Side-chain swaps in a minibinder against an actinomycete phosphatase domain protein

The target was a phosphotyrosine protein phosphatase I domain-containing protein from Actinomycetes.

Target sequence: MTDQIPNARPTILVACRKNAGRSQAAASIMRHLAGDKVLVLSGGSEPAGKVHEEVRQVLAERGLGVEEVPKAFDEAMVKSADVVVTMGCGEECPYFPGKRYLDWEVEDPHNQSVEKVRAIVDDIEQRVRSLLSELGIS

Starting binder sequence: QSEDEVESYVYKKTSKEAWKEIRRYKAQGMSDNEIDDKLAPIHKERYERELERELKKYYKRLSQ

All structures and binding outcomes described here were predicted by computation, and none came from an assay.

The first mutant combined I22A and K26N, and the predicted effect on affinity was detrimental. In the binder's first helix, Ile22 had rested against target Tyr95, while Lys26 had formed salt bridges with target Asp103 and Glu105 and a hydrogen bond to the Asp103 backbone. The mutant could not be placed reliably, and either shortened side chain may have been responsible.

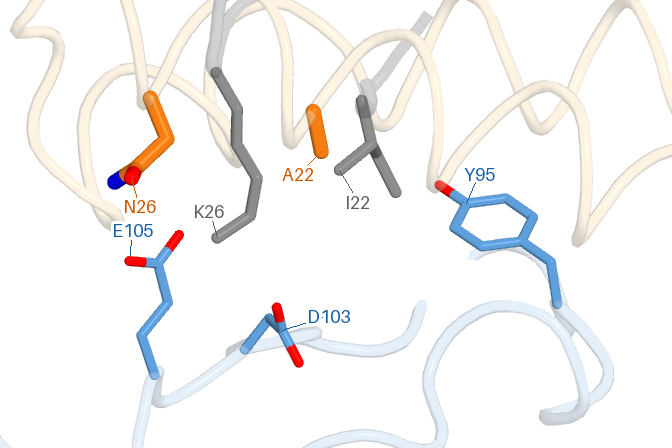
K26N and I22A near target Tyr95, Asp103 and Glu105, with old side chains in gray, new ones in orange and target residues in blue. Dashes in these pictures mark polar contacts in a single prediction; the text goes by what most predictions agree on, which may be fewer bonds.

W19Y likely disfavored complex formation. Binder Trp19, in the first helix, had lain against target Gly90, Glu91 and Tyr95, with hydrogen bonding to the backbone of Gly90 and Cys93. Tyrosine's rigid ring may have held its hydroxyl at an unsuitable angle for this loop, although no dependable structure emerged to show it.

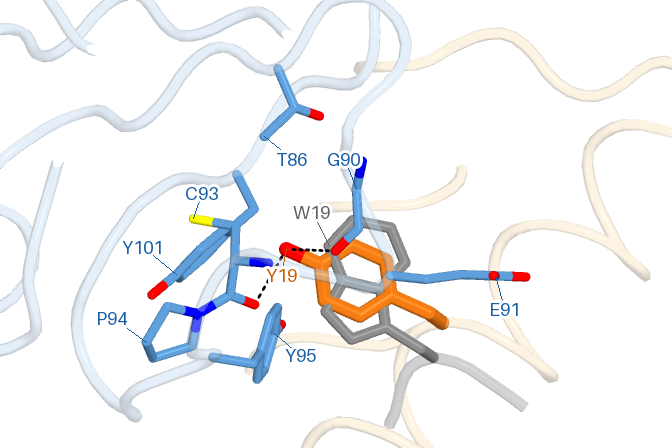
W19Y beside target Gly90, Glu91, Cys93 and Tyr95.

Taken as a pair, E7D and K44I appeared to disfavor binding in the model. Binder Glu7, in the first helix, had formed a salt bridge with target Lys79, and Lys44, in the second, had leaned on target Pro97. Both replacements shortened the reach, but the mutant's position was uncertain and neither could be singled out.

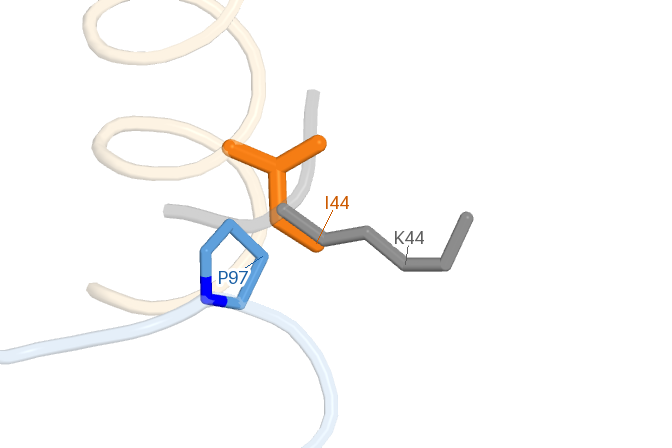
K44I beside target Pro97.

Modeling suggested that, with A18L, L39F and K44M, the binder lost affinity for the target. Binder Ala18 had sat against target Tyr95, which binder Leu39 only grazed from the second helix. Enlarging both may have crowded that ring, while methionine removed the charge beside target Pro97. No reliable complex was available to test either reading.

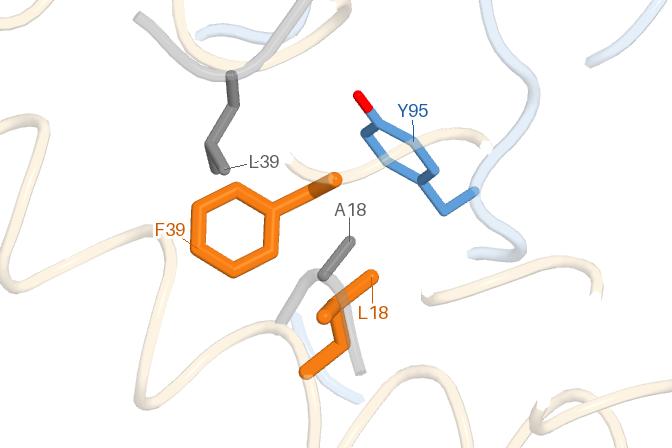
A18L and L39F around target Tyr95.

In short, the prediction for E7A was worse binding. Alanine could not supply the salt bridge from binder Glu7 to target Lys79. Although the mutant's contacts were unresolved, this single swap suggested that the glutamate mattered.

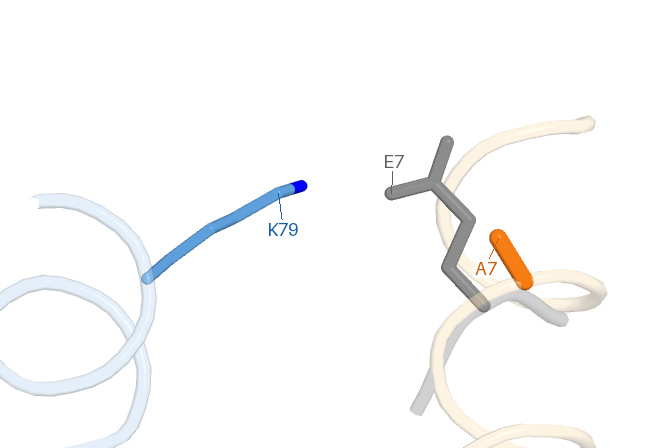
E7A opposite target Lys79.

The computed effect of K26A on affinity was detrimental. The swap removed the long, positive binder side chain that had reached target Asp103 and Glu105, and no trustworthy arrangement was found. Losing the lysine was thus enough to set the starting design back, even with binder Ile22 intact.

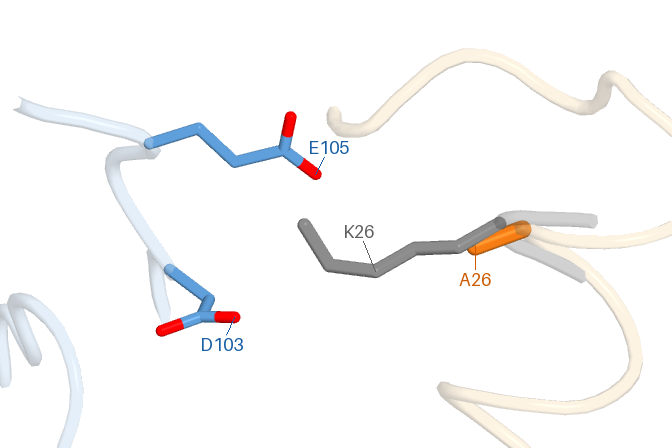
K26A, laid onto the earlier design's pose, near target Asp103 and Glu105.

K12G, N33Q and K44R together likely disfavored complex formation. Binder Lys12 had only brushed target Glu75, whereas binder Asn33, in the second helix, had hydrogen-bonded to target Arg100 and Glu134. Glycine may have loosened the first helix, or the longer glutamine may have misaligned those bonds. With the complex unresolved, neither could be separated from the new arginine near target Pro97.

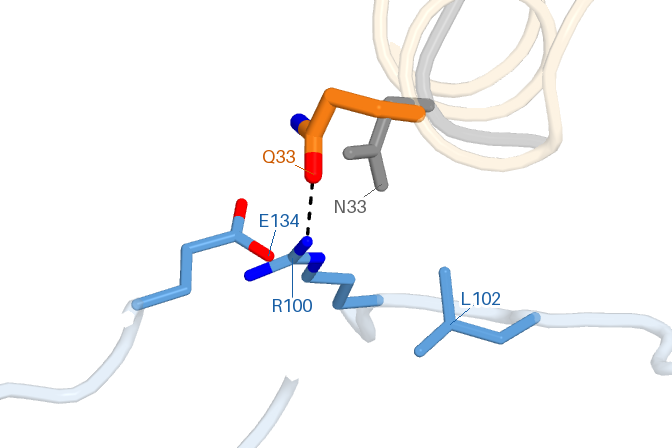
N33Q near target Arg100, Leu102 and Glu134.

Taken on its own, K26M appeared to disfavor binding in the model. Methionine kept much of lysine's length but offered neither a charge nor a hydrogen bond donor, and the binding mode was left undefined. Together with the alanine mutant, this implied that target Asp103 and Glu105 had been served by the amino group more than by side-chain bulk.

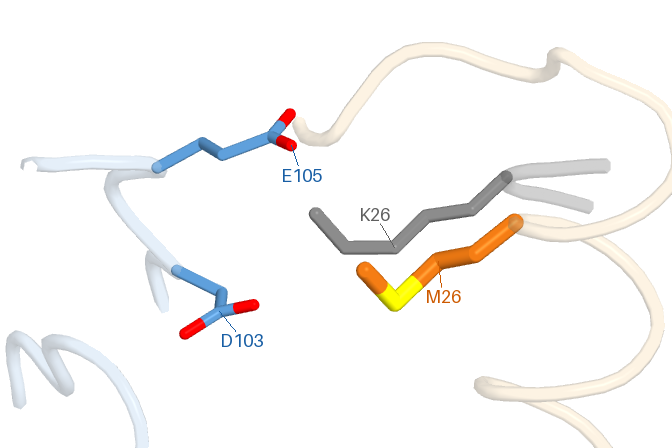
K26M near target Asp103 and Glu105.

Modeling suggested that the binder lost affinity upon A18W, L39I and K44M. A bulky indole replaced the binder's methyl group next to target Tyr95, a branched isoleucine replaced the nearby leucine, and the side chain at target Pro97 again became neutral. Crowding was plausible, but no settled structure emerged, and both mutants that enlarged binder Ala18 also carried K44M and a swap at position 39.

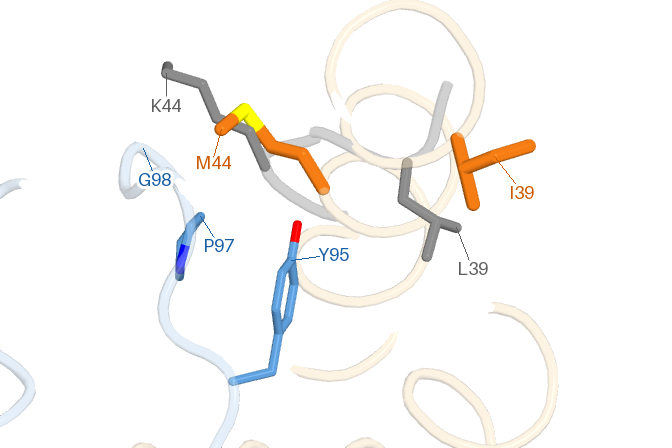
K44M and L39I near target Tyr95, Pro97 and Gly98.

In short, the prediction for Y11F was better binding. Binder Tyr11, in the first helix, had hydrogen-bonded to target Glu75 and lain against Glu75, Pro94 and Phe96. Phenylalanine gave up the bond, kept those neighbors and added target Val78, suggesting that this largely nonpolar patch preferred a ring without a hydroxyl. Elsewhere, binder Trp19 shifted from target Gly90 and Glu91 onto Cys93 and bonded to the Pro94 backbone, while binder Glu7 drew near the like charge of target Glu75. This mutant replaced the starting sequence as the working design.

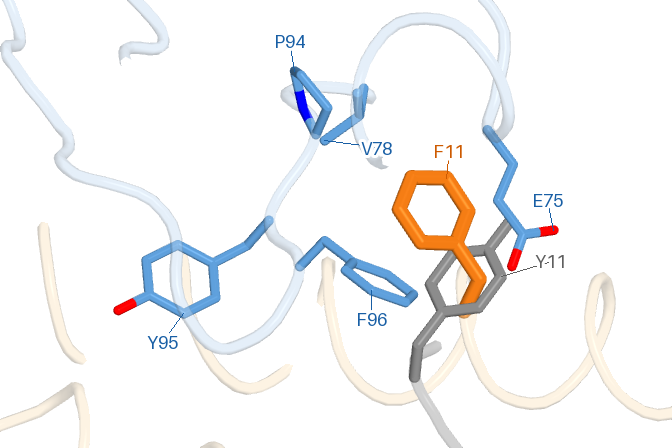
Y11F among target Glu75, Val78, Pro94 and Phe96.

For S15G with W19I, no effect on affinity was expected relative to the working design. Binder Ser15, in the first helix, had touched target Pro94 and Tyr95 and bonded to the Tyr95 backbone, whereas glycine scarcely reached Tyr95. Binder Ile19 lost the bond to the target Pro94 backbone but fitted against Glu91, Cys93 and Tyr95. New hydrogen bonds from binder His43 and Tyr47, to target Tyr95 and Lys79 respectively, may have offset the losses. Neither swap was kept.

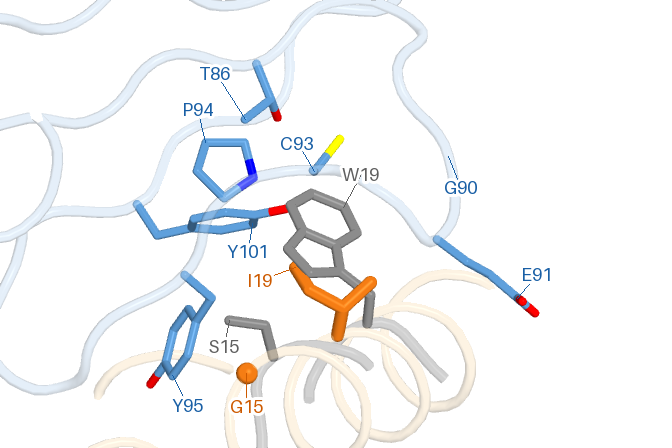
W19I and S15G along target Glu91, Cys93, Pro94 and Tyr95.

S8R with Y47G likely disfavored complex formation, and by a wide margin. In the working design, binder Ser8 had made only glancing contact with target Glu75, and binder Tyr47, in the second helix, had rested on target Phe96. Glycine removed that aromatic contact and may have weakened the helix, while arginine may have been too large for its site. The mutant had no dependable placement to distinguish these causes.

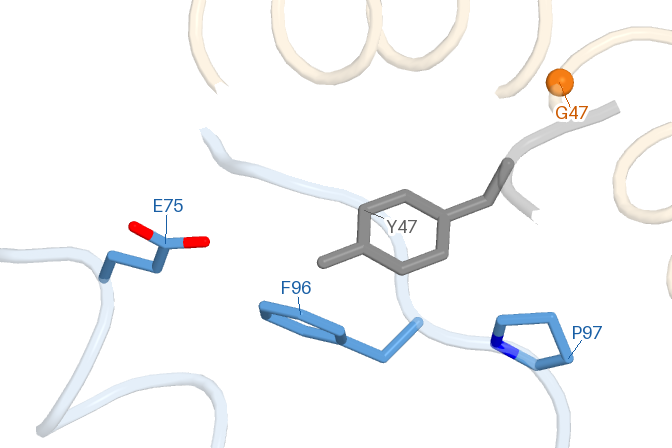
Y47G near target Glu75, Phe96 and Pro97.

Taken together, S15I and D36W appeared to disfavor binding in the model. Binder Ile15 still touched target Tyr95 but lost the backbone bond and the contact with Pro94. In the second helix, binder Trp36 settled against target Lys99 and Arg100, which aspartate had only skimmed. Despite some new contacts, binder Phe11 left target Pro94, binder His43 left target Pro97, and binder Asp32 lost its bond to the target Asp103 backbone. The added bulk may have disturbed the seating of both helices.

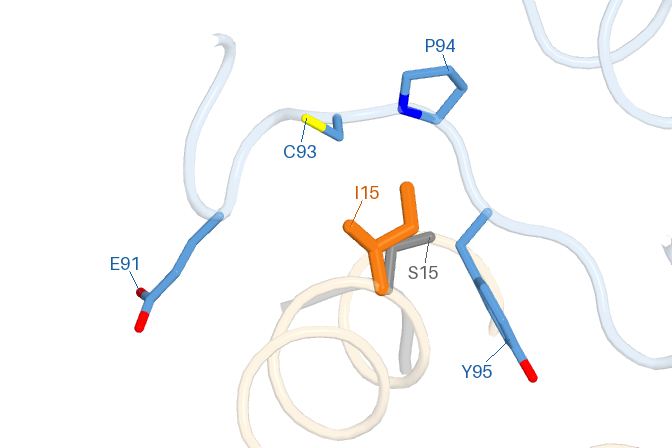
S15I beside target Cys93, Pro94 and Tyr95.

Modeling suggested that, upon S8R and A40D, the binder lost a great deal of affinity. Binder Ala40, in the second helix, had lain at the edge of target Tyr95, where a short, charged aspartate might have been poorly solvated. The new contacts could not be determined. Both mutants containing S8R fared much worse, which cast suspicion on the arginine without isolating it.

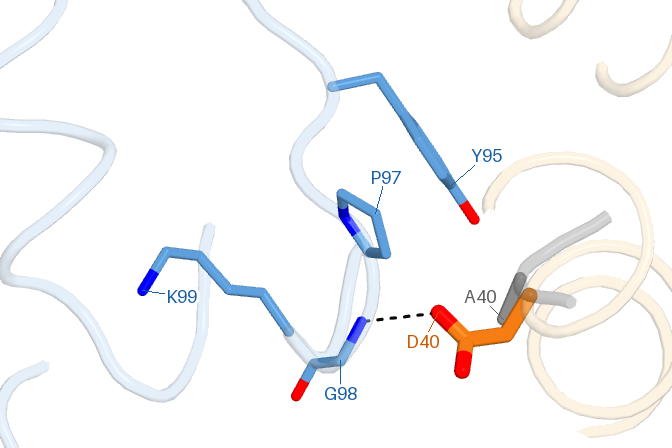
A40D near target Tyr95, Pro97, Gly98 and Lys99.

Put briefly, D36Q was expected to worsen binding. Binder Asp36 had only lightly touched target Tyr95, Lys99, Arg100 and Tyr101, and the mutant could not be positioned with confidence, so the contacts explained little. A negative charge may have been useful near the two basic residues, consistent with the earlier mutant carrying tryptophan here.

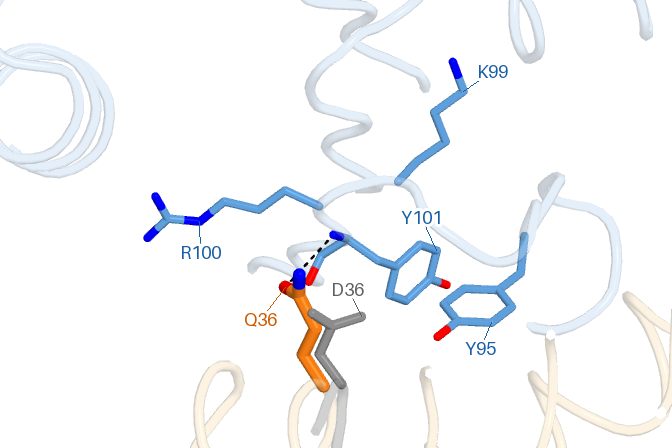
D36Q near target Tyr95, Lys99, Arg100 and Tyr101.

The predicted effect of W19Q with K20R on affinity was strongly beneficial. Binder Trp19 had contacted target Thr86, Cys93 and Asp103, whereas the slimmer glutamine lay against Glu91 and Cys93 and preserved the bond to the Pro94 backbone. Binder Lys20 had lacked a steady partner, but Arg20 lay along target Glu91 and formed a salt bridge with it. Binder Asp32 lost its contact with target Leu102 and its bond to the Asp103 backbone. A flexible hydrogen bond donor beside a positive charge seemed to suit this acidic loop, although the contributions were not separated. Both swaps joined Y11F in the working design.

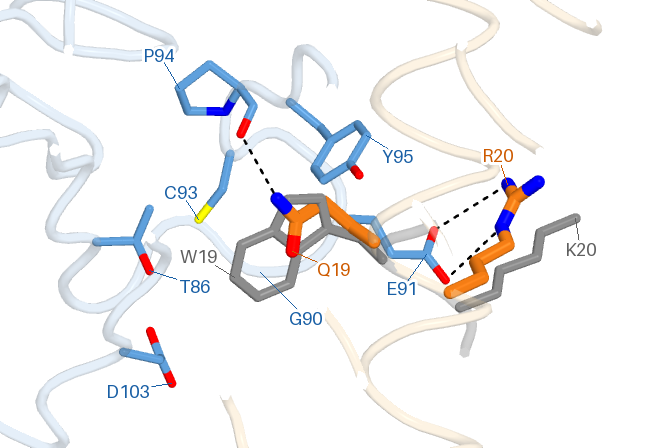
W19Q and K20R beside target Glu91, Cys93 and Pro94.

K44R likely left complex formation unaffected. Binder Arg44 leaned on target Pro97 just as lysine had, suggesting that either long, positive side chain could serve there. The working design retained lysine.

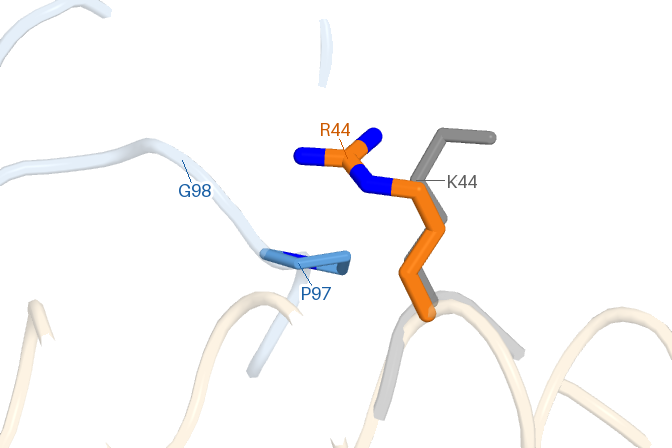
K44R beside target Pro97 and Gly98.

Taken as a group, E34A, A40E and H43M appeared to favor binding strongly in the model. All lay in the binder's second helix, where position 34 had no lasting target contact before or after. Binder Glu40 kept the contact that alanine had by then made with target Pro97 and extended it to Gly98, perhaps because glutamate could carry its charge farther out than aspartate. Binder Met43 rested on target Tyr95 alone, whereas histidine had also touched Pro97, and binder Phe11 lost contact with target Phe96. A pliable, nonpolar methionine may have suited the tyrosine ring, but the contacts did not fully explain so large a gain, and no single swap could be credited. All three were kept.

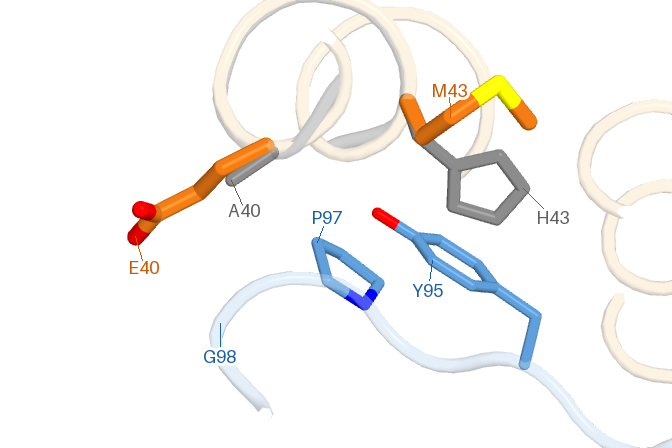
A40E and H43M near target Tyr95, Pro97 and Gly98.

The best design overall carried Y11F, W19Q, K20R, E34A, A40E and H43M, and was predicted, with a confidently modeled interface, to bind far better than the starting design.

Final binder sequence: QSEDEVESYVFKKTSKEAQREIRRYKAQGMSDNAIDDKLEPIMKERYERELERELKKYYKRLSQ

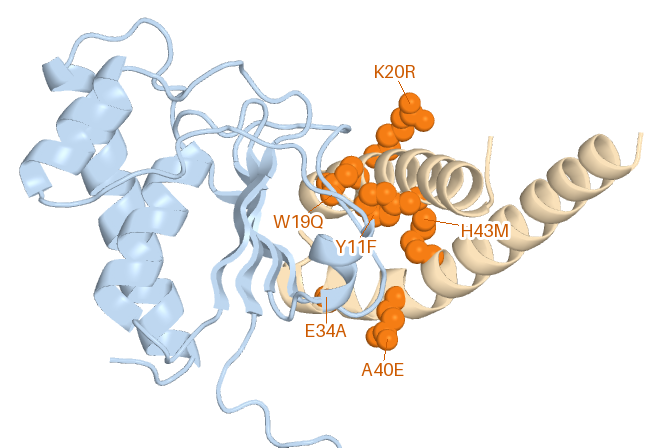
The whole final complex, with the target in pale blue, the binder in pale orange and the side chains that differ from the start as orange spheres.

Overall, the predictions favored a binder that enclosed the target loop from Glu91 to Gly98. Target Tyr95 was surrounded by a small Ala18, nonpolar Ile22 and Met43, and Ser15, which bonded to its backbone. The loop's acidic end was best met by a slender hydrogen bond donor at binder position 19 and by positive side chains, with Arg20 and Arg23 pairing with target Glu91 and Lys16 with target Glu92. Long side chains at binder positions 40 and 44 covered target Pro97, with lysine or arginine serving about equally at 44. On the flanks, the models favored binder Phe11 against target Val78, binder Tyr47 against target Phe96, and acidic groups opposite basic ones, namely binder Glu7 at target Lys79 and binder Asp36 and Asp37 at target Arg100.

The predictions argued against tyrosine at binder position 19 and against neutralizing binder Glu7, Asp36 or Lys26, although Lys26 was tested only in the starting design and was not among the final contacts. Bulk at positions 15 and 18, arginine at 8, aspartate at 40 and glycine at 47 were also disfavored, with less certainty because each was tried only alongside other swaps.